Scientist: The target is a PadR family transcriptional regulator from an unclassified Phenylobacterium. Its site spans helices and loops, mixing hydrophobic patches with many arginines.

Target sequence: MGRLLEHGDLRFVILALLKDKPGHGYELIRALEERTGGAYRPSPGVIYPTLSLLEDEGFVRQTGAEGGRKAYEVTEAGSEALEKNRPAVDAVFGRLDEAARSSPRSSPRVERAMQNLGVALRLRLQGERPSDEQIDVIAAALDEAAAKIERV

Starting minibinder: MRRFSDEELRRFLRLYNEFDRMYDDFYEALDDDDDDEDELEAMMEDYFEEFMEEFGDDYWEMFEYLFGY

The two are predicted to dock like this:
Amino acid sequence: MGRLLEHGDLRFVILALLKDKPGHGYELIRALEERTGGAYRPSPGVIYPTLSLLEDEGFVRQTGAEGGRKAYEVTEAGSEALEKNRPAVDAVFGRLDEAARSSPRSSPRVERAMQNLGVALRLRLQGERPSDEQIDVIAAALDEAAAKIERV
Amino acid sequence: MRRFSDEELRRFLRLYNEFDRMYDDFYEALDDDDDDEDELEAMMEDYFEEFMEEFGDDYWEMFEYLFGY
């Protein structure tokens, strides 16, 4: 689930959404969550850097940026990129629409938390082999989380 | 050969997760008849600018390394 969209896919999605309606970064997150019925809510840590990249590439530009807020709209170059890549854009939205039709297995917030846990474990394990004491700490943390989840 | 130290990757992950939590807190605090959205978006943009100032061009490589893209 955390790989519903690749980075390149997200660029097309953002361009298409902004071509339909200029807006802010948080509005793009909301739009994707709403479009997918909660199946996909991208992280702001993916959306905002992608907007910055698109701006650097000349595909989007800021509009109405007063009071420290940035609203974005698609440029002519961005519109041309969408048209040149229409089949890929359609395929990406097909996957999003397919995700929306599937029963959600979990909320996006739970999915991100699970992904973050997996990354934390991987970072810990890529160094030296953990000691028995460190394994006990990790196991206890996971057992505590399971117990809390059962009480929700 | 890794290009990033464990400490750099842990810091990236902490800040990435903090950004996520700020966004989630924003939605829990959102009031329909209030302009708090404008203030929170400005805070999100400020945080993003500081985040990218620290990581810059390395952002996407670190992201792909951590999240498997």
């Amino acid at each position: 689930m955390g790989r519903l969209l690749e980075h390149g896919d997200l660029r097309f999605v953002i361009l298409a959404l902004l071509k339909d309606k200029p807006g802010h970064g948080y509005e793009l997150i909301r739009a994707l969550e709403e479009r997918t019925g909660g199946a996909y809510r991208p992280s702001p840590g993916v959306i905002y850097p992608t907007l910055s990249l698109l701006e650097d590439e000349g595909f989007v530009r800021q509009t109405g940026a007063e009071g420290g807020r940035k609203a974005y709209e698609v440029t002519e170059a961005g519109s041309e990129a969408l048209e040149k890549n229409r089949p890929a854009v359609d395929a990406v939205f097909g996957r999003l629409d397919e995700a929306a039709r599937s029963s959600p297995r979990s909320s996006p917030r739970v999915e991100r938390a699970m992904q973050n846990l997996g990354v934390a474990l991987r970072l810990r394990l890529q160094g030296e082999r953990p000691s028995d004491e460190q394994i006990d700490v990790i196991a206890a943390a996971l057992d505590e989380a399971a117990a809390k989840i059962e009480r929700v | 050969m890794r290009r990033f130290s464990d400490e750099e990757l842990r810091r990236f992950l902490r800040l990435y997760n903090e950004f996520d939590r700020m966004y989630d807190d924003f939605y829990e605090a959102l009031d329909d008849d209030d302009d708090d959205e404008d203030e929170l978006e400005a805070m999100m943009e400020d945080y993003f600018e500081e985040f990218m100032e620290e990581f810059g061009d390395d952002y996407w490589e670190m992201f792909e390394y951590l999240f498997g893209y």

Colleague: All structures and binding outcomes here come from computed models of the complex, not measurements. Substituted residues are the binder's, and the partners they touch are the target's.

Scientist: Glu49 forms a salt bridge with target Lys70, and Trp60 rests against His7, Pro49 and Thr50. Do arginine in place of Glu49 and threonine in place of Trp60 compromise binding?

Colleague: Yes, predicted binding suffers. Neither replacement keeps a steady contact, and Lys70 may repel the arginine.

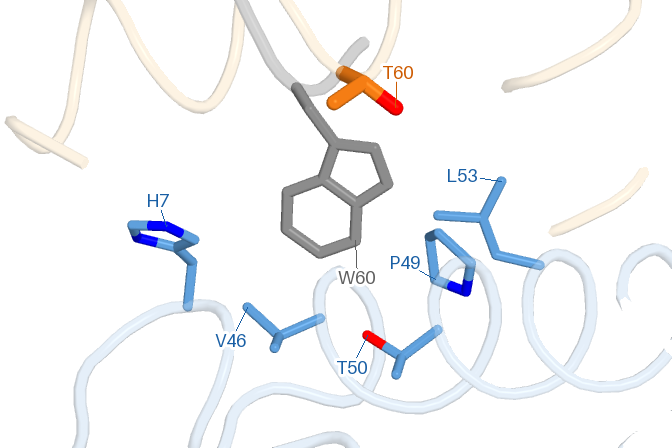
Threonine in place of Trp60, old side chain gray and new orange, with target His7, Pro49 and Thr50 in blue. Only one of the repeated predictions is pictured each time, with dashes for its possible hydrogen bonds; the text goes by what most predictions agree on, which may be fewer bonds.

Scientist: Glu41 touches target His24 and Tyr26 and hydrogen-bonds to Tyr48. With asparagine in place of Glu41 and alanine in place of Trp60, is binding weaker or stronger?

Colleague: Probably neither; the predictions are roughly equal. Asparagine keeps only His24 and alanine has no steady partner, suggesting the tryptophan is dispensable.

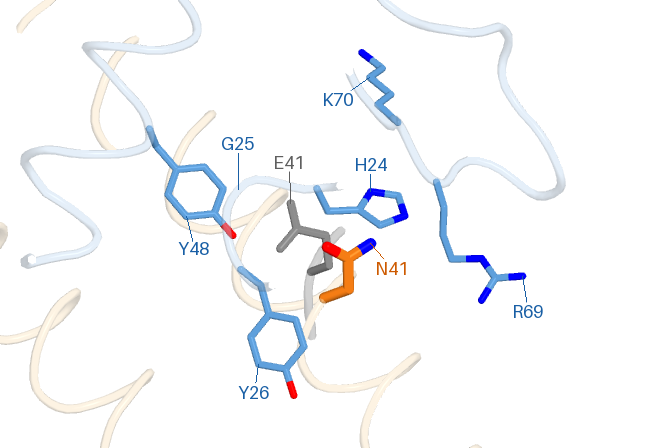
Asparagine in place of Glu41, with target His24, Tyr26 and Tyr48.

Scientist: Phe48 lies against target Tyr48, Pro49 and Ser52. Gain, loss or no change from glycine in place of Phe48 and isoleucine in place of Glu49?

Colleague: No predicted change. Both positions largely disengage, but binder Phe51 reaches target Gly45, perhaps compensating.

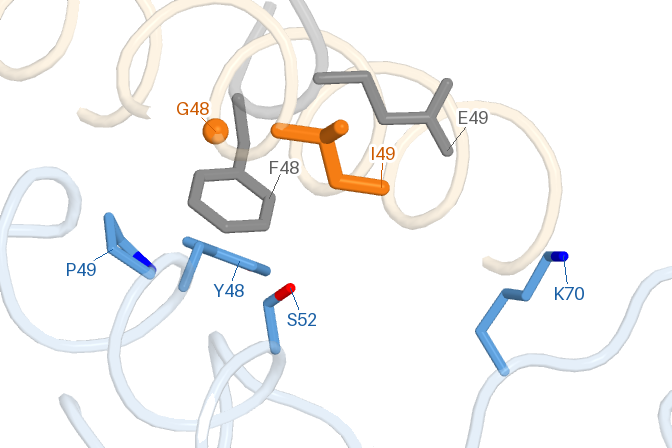
Glycine and isoleucine in place of Phe48 and Glu49, with target Tyr48, Pro49 and Lys70.

Scientist: Phe19 covers target Pro44, Gly45 and Tyr48, while Asp24 pairs with Arg41 and Arg112. What are tyrosine in place of Phe19 and leucine in place of Asp24 likely to do?

Colleague: Diminish predicted binding. No reliable arrangement emerges, so contacts cannot explain why.

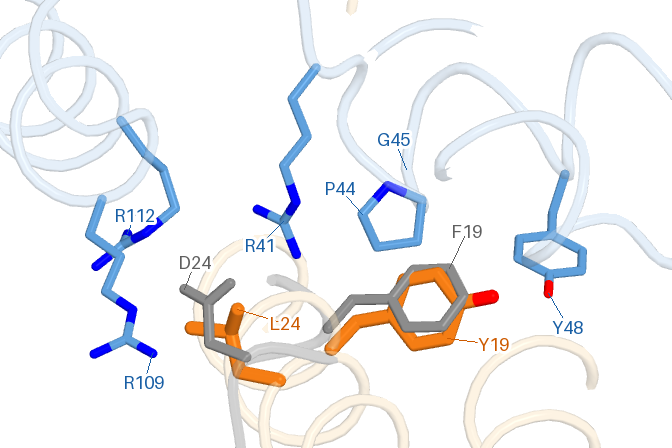
Tyrosine and leucine in place of Phe19 and Asp24, with target Arg41, Pro44 and Arg112.

Scientist: Asp20 bonds with target Ser43 and Arg112, and Glu37 with Tyr26 and Arg30. Is a candidate with asparagine in place of Asp20 and valine in place of Glu37 predicted to bind more strongly?

Colleague: Yes, it appears so, and it becomes the working design. Asparagine keeps the Ser43 hydrogen bond, valine grazes Arg69, and binder Tyr23 and Leu30 gain target Tyr48 and Tyr26, respectively. That packing may outweigh the lost salt bridges.

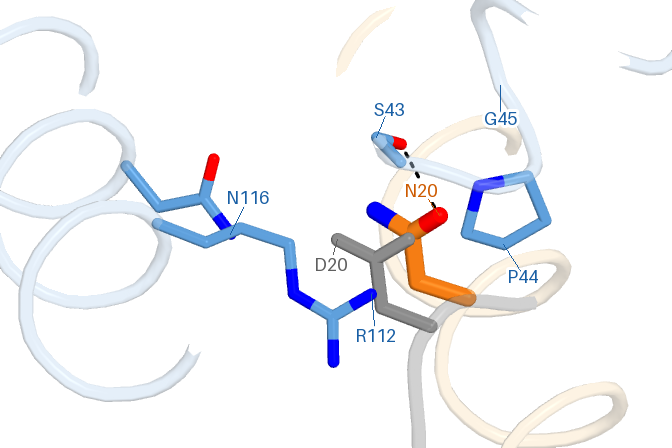
Asparagine in place of Asp20, with target Ser43 and Arg112.

Scientist: Tyr23 nestles among target Tyr26, Ile29, Pro44 and Tyr48; Asp38 pairs with Arg69. Would aspartate in place of Tyr23 and phenylalanine in place of Asp38 improve the working design?

Colleague: No, a large predicted setback. Aspartate pairs with Arg112, and phenylalanine meets Tyr26 and Arg69. Removing a ring from that hydrophobic patch is plausibly costly.

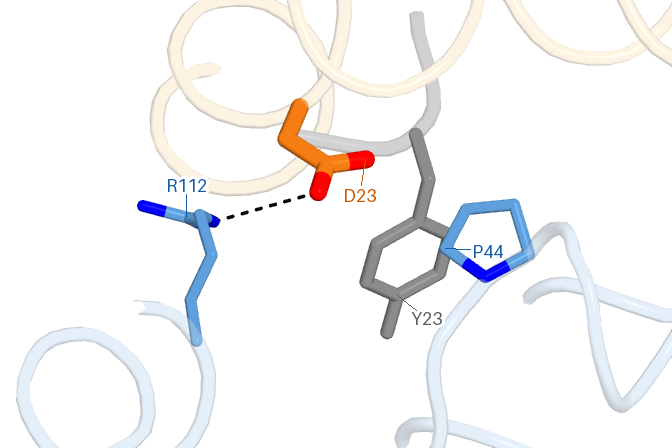
Aspartate in place of Tyr23, with target Pro44 and Arg112, the old binder overlaid on the new pose.

Scientist: Val37 skims target Arg69, and Met44 touches Tyr48. Do glutamate in place of Val37 and phenylalanine in place of Met44 compromise binding?

Colleague: Yes, severely, in the prediction. The binder cannot be placed confidently, so crowding by the rigid ring is only a guess.

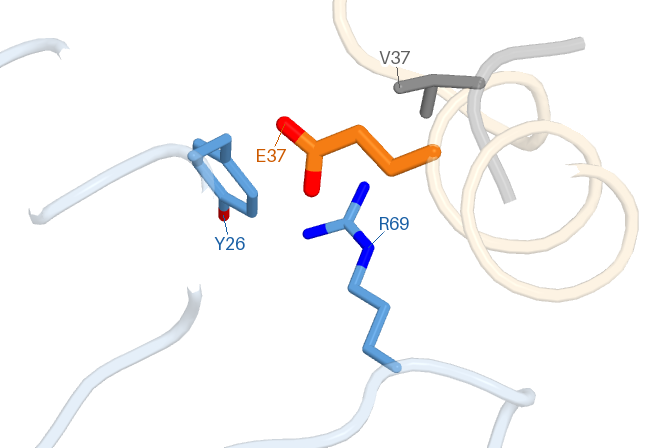
Glutamate in place of Val37, overlaid on the earlier design's pose, with target Tyr26 and Arg69.

Scientist: Leu30 touches target Tyr26. With phenylalanine in place of Leu30 and tryptophan in place of Asp38, Arg69's partner, is binding weaker or stronger?

Colleague: Weaker, the models suggest. Phenylalanine adds Arg30 and tryptophan leans on Arg69, perhaps too little to repay the lost salt bridge and binder Tyr27's lost hydrogen bond to Arg30.

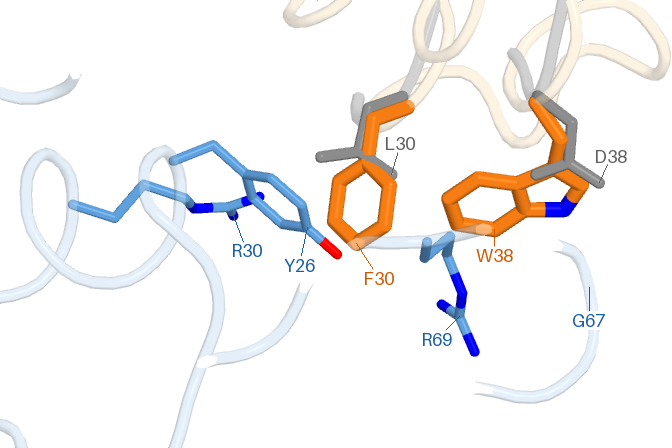
Phenylalanine and tryptophan in place of Leu30 and Asp38, with target Tyr26, Arg30 and Arg69.

Scientist: Leu13 contacts target Val119 and Ala120; Asn17 hydrogen-bonds to Asn116. Gain, loss or no change from isoleucine in place of Leu13 and arginine in place of Asn17?

Colleague: No change is predicted. Isoleucine meets Val119 and Leu123, and arginine keeps the hydrogen bond, so both roles seem preserved.

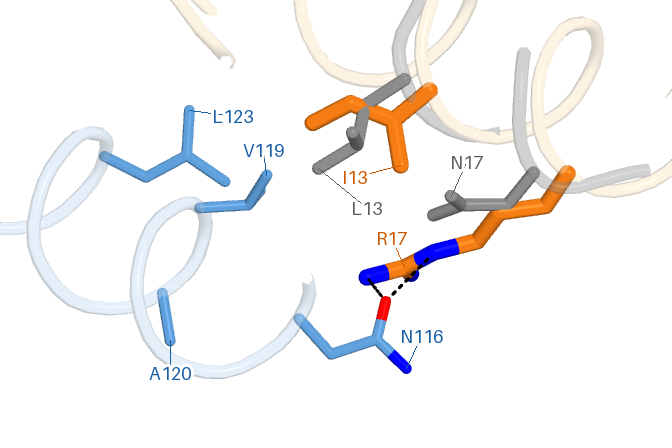
Isoleucine and arginine in place of Leu13 and Asn17, with target Asn116, Val119 and Leu123.

Scientist: Tyr16 hydrogen-bonds to target Ser43 and touches Gly45. What might phenylalanine in place of Tyr16 and lysine in place of Phe48 do to binding?

Colleague: Sharply diminish it, by prediction, leaving no trustworthy pose. Losing the hydroxyl or putting charge beside target Tyr48 and Pro49 could be responsible.

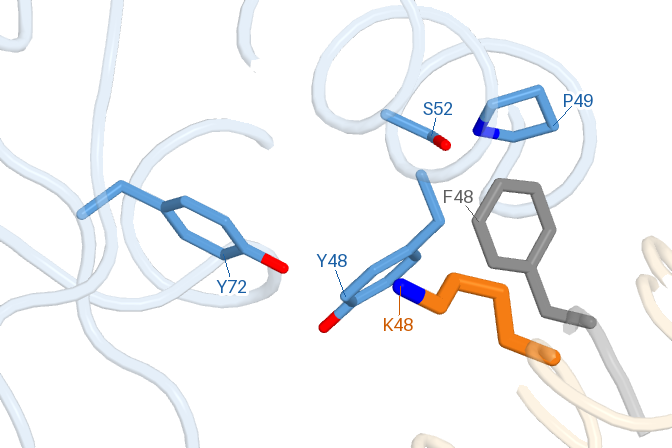
Lysine in place of Phe48, with target Tyr48, Pro49 and Ser52.

Scientist: Glu41 now pairs with target Arg69, which Val37 brushes. Are methionine in place of Val37 and arginine in place of Glu41 predicted to strengthen binding?

Colleague: No, it appears comparable. Methionine finds no lasting partner, while arginine settles against His24 and Tyr26, possibly offsetting lost salt bridges to Arg69.

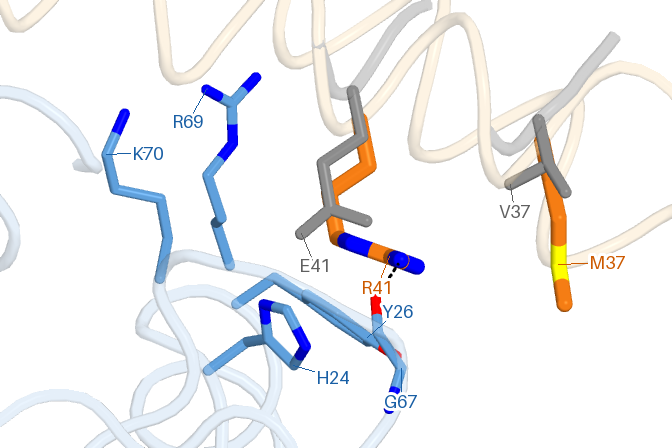
Methionine and arginine in place of Val37 and Glu41, with target His24, Tyr26 and Arg69.

Scientist: Arg10 sits near the target's similarly charged Arg124, and Phe26 touches target Tyr26. Would valine in place of each be an improvement?

Colleague: No, a predicted setback. Val10 hardly reaches Leu123 and Val26 disengages; lost packing may outweigh any relief from repulsion.

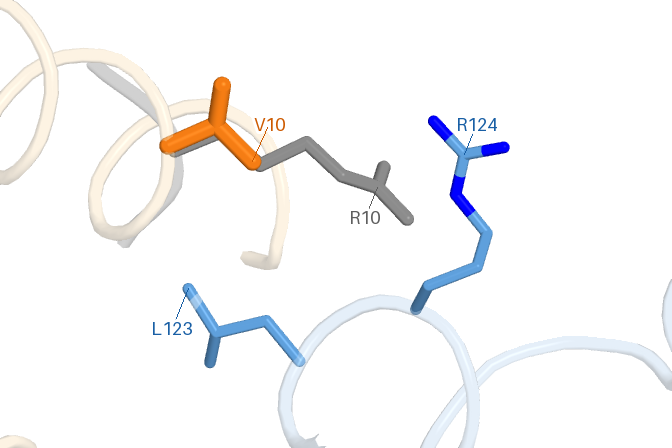
Valine in place of Arg10, with target Leu123 and Arg124.

Scientist: Asp24 pairs with target Arg112; Phe67 covers Gln115 and Val119. Do glycine in place of Asp24 and arginine in place of Phe67 compromise binding?

Colleague: Yes, they are expected to. Glycine loses the salt bridge, and arginine leaves that patch to lie against the positive Arg3. Either could hurt.

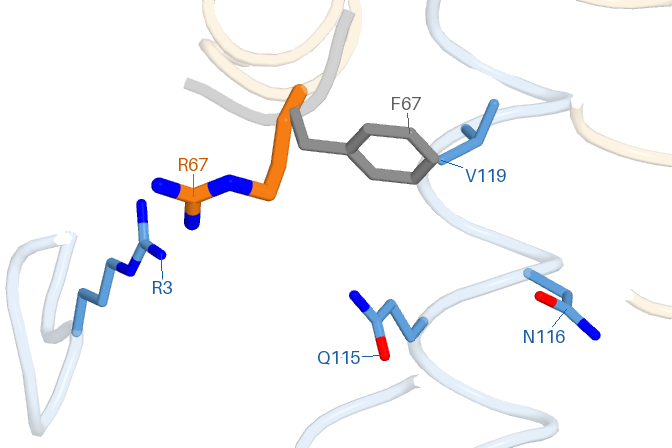
Arginine in place of Phe67, with target Arg3, Gln115 and Val119.

Scientist: Glu45 rests against target Lys70, and Phe26 against Tyr26. Weaker or stronger with methionine in place of Phe26 and glutamine in place of Glu45?

Colleague: Weaker, as modelled. Glutamine keeps Lys70, but methionine disengages and binder Glu41 loses Arg69, which may explain the decline.

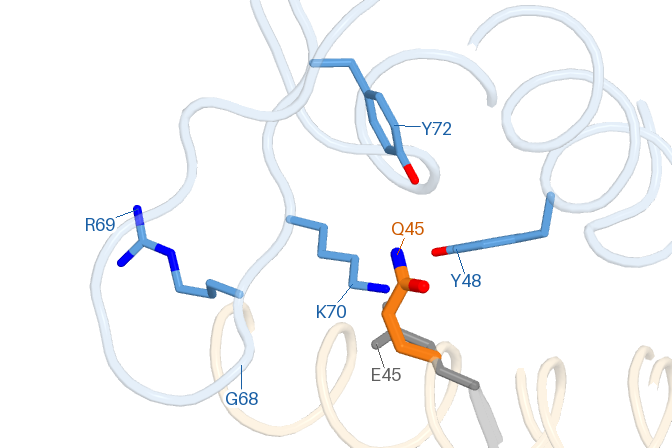
Glutamine in place of Glu45, with target Arg69 and Lys70.

Scientist: Gain, loss or no change from that same glutamine plus glutamate in place of Val37, which skims target Arg69?

Colleague: A predicted loss. Glutamate regains Tyr26 and Arg30, and glutamine adds Tyr48, but binder Asn20's hydrogen bond moves from target Ser43 to Gly45, perhaps reflecting a poorer fit.

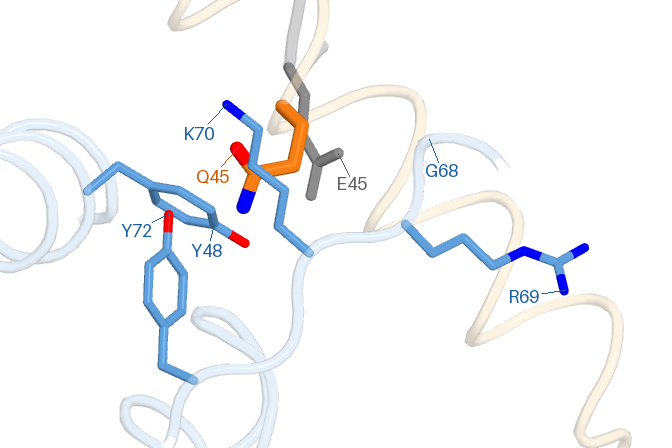
Glutamine in place of Glu45, with target Tyr48 and Lys70.

Scientist: Asp24 and Glu41 pair with target Arg112 and Arg69, respectively. Is a candidate with glutamate in place of Asp24 and asparagine in place of Glu41 predicted to bind more strongly?

Colleague: Yes, and both substitutions join the working design. Glutamate pairs with Arg41, while asparagine touches Arg69 and hydrogen-bonds to Gly68's backbone. Binder Glu45 also bonds to Lys70's backbone. The longer acid or a better fit against that loop may help.

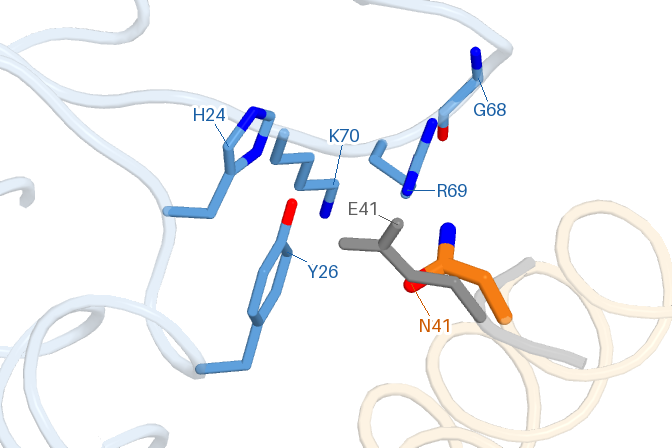
Asparagine in place of Glu41, with target Gly68, Arg69 and Lys70.

Scientist: Tyr23 and Phe67 still cover their patches around target Ile29 and Val119. Would serine in place of Tyr23 and methionine in place of Phe67 improve things?

Colleague: No, a major predicted setback. Serine retains only Pro44, and methionine only Val119. Binder Asn20 and Tyr27 lose hydrogen bonds too, suggesting the aromatic packing supports other contacts.

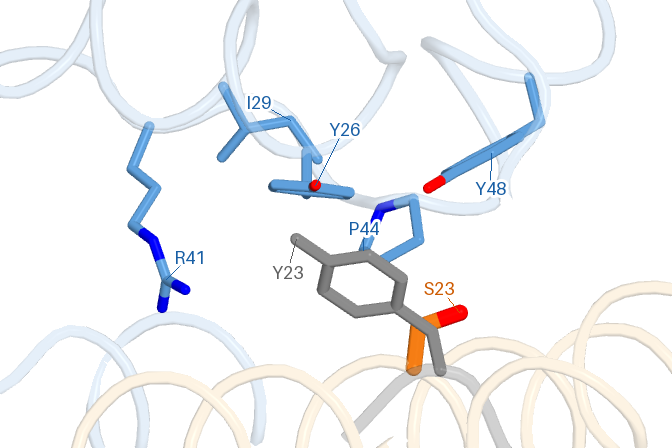
Serine in place of Tyr23, with target Tyr26, Ile29 and Pro44.

Scientist: Asn17 hydrogen-bonds to target Asn116, and Tyr27 to Arg30, which it also lies against. Do methionine in place of Asn17 and asparagine in place of Tyr27 compromise binding?

Colleague: No, predicted binding improves, and both are kept. Methionine rests on Asn116, asparagine bonds to Arg30 through both backbone and side chain, and binder Glu24 gains a salt bridge with Arg109. The smaller residue at position 27 may let the helix seat better.

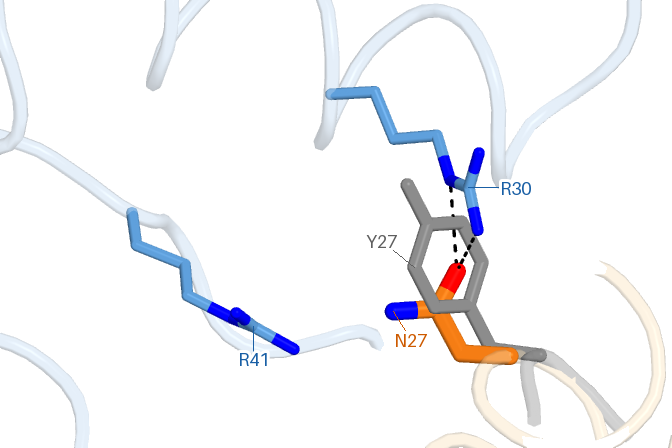
Asparagine in place of Tyr27, with target Arg30 and Arg41.

Scientist: Which design comes out best overall?

Colleague: The one carrying Met17, Asn20, Glu24, Asn27, Val37 and Asn41. It has a confidently modelled interface and is predicted to bind far better than the start.

Its sequence: MRRFSDEELRRFLRLYMEFNRMYEDFNEALDDDDDDVDELNAMMEDYFEEFMEEFGDDYWEMFEYLFGY

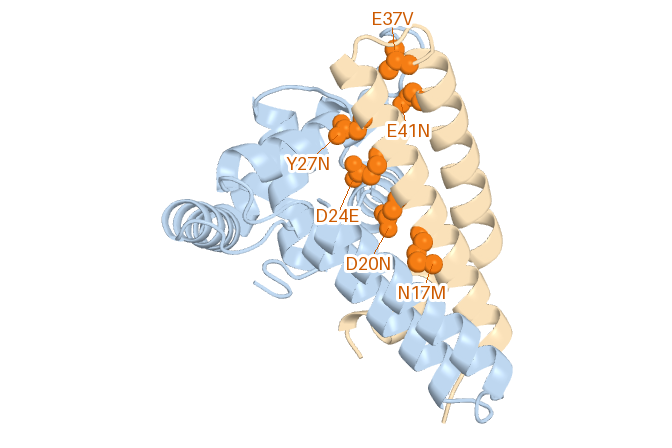
The final complex, target pale blue and binder pale orange, with substituted side chains as orange spheres.

Scientist: What does this target want from a binder?

Colleague: Substitutions come in pairs, so individual credit is uncertain. The predictions favor binder aromatics at positions 16, 19, 23 and 26, facing target Tyr26, Ile29 and the stretch from Ser43 to Tyr48. Hydrophobic side chains at binder positions 13, 66 and 67 cover target Val119, with Met17 alongside. Acids at 24 and 38 suit the target's arginines, yet more negative charge is not always better: the favored binder has neutral asparagines at 20, 27 and 41, and valine at 37.

Binder Trp60 and Phe48 seem dispensable, depending on their replacements. The predictions argue most consistently against small polar residues in place of Tyr23. Candidates that remove the binder's rings at 26 or 67, or its acids at 24, 38 or 45, also fare worse.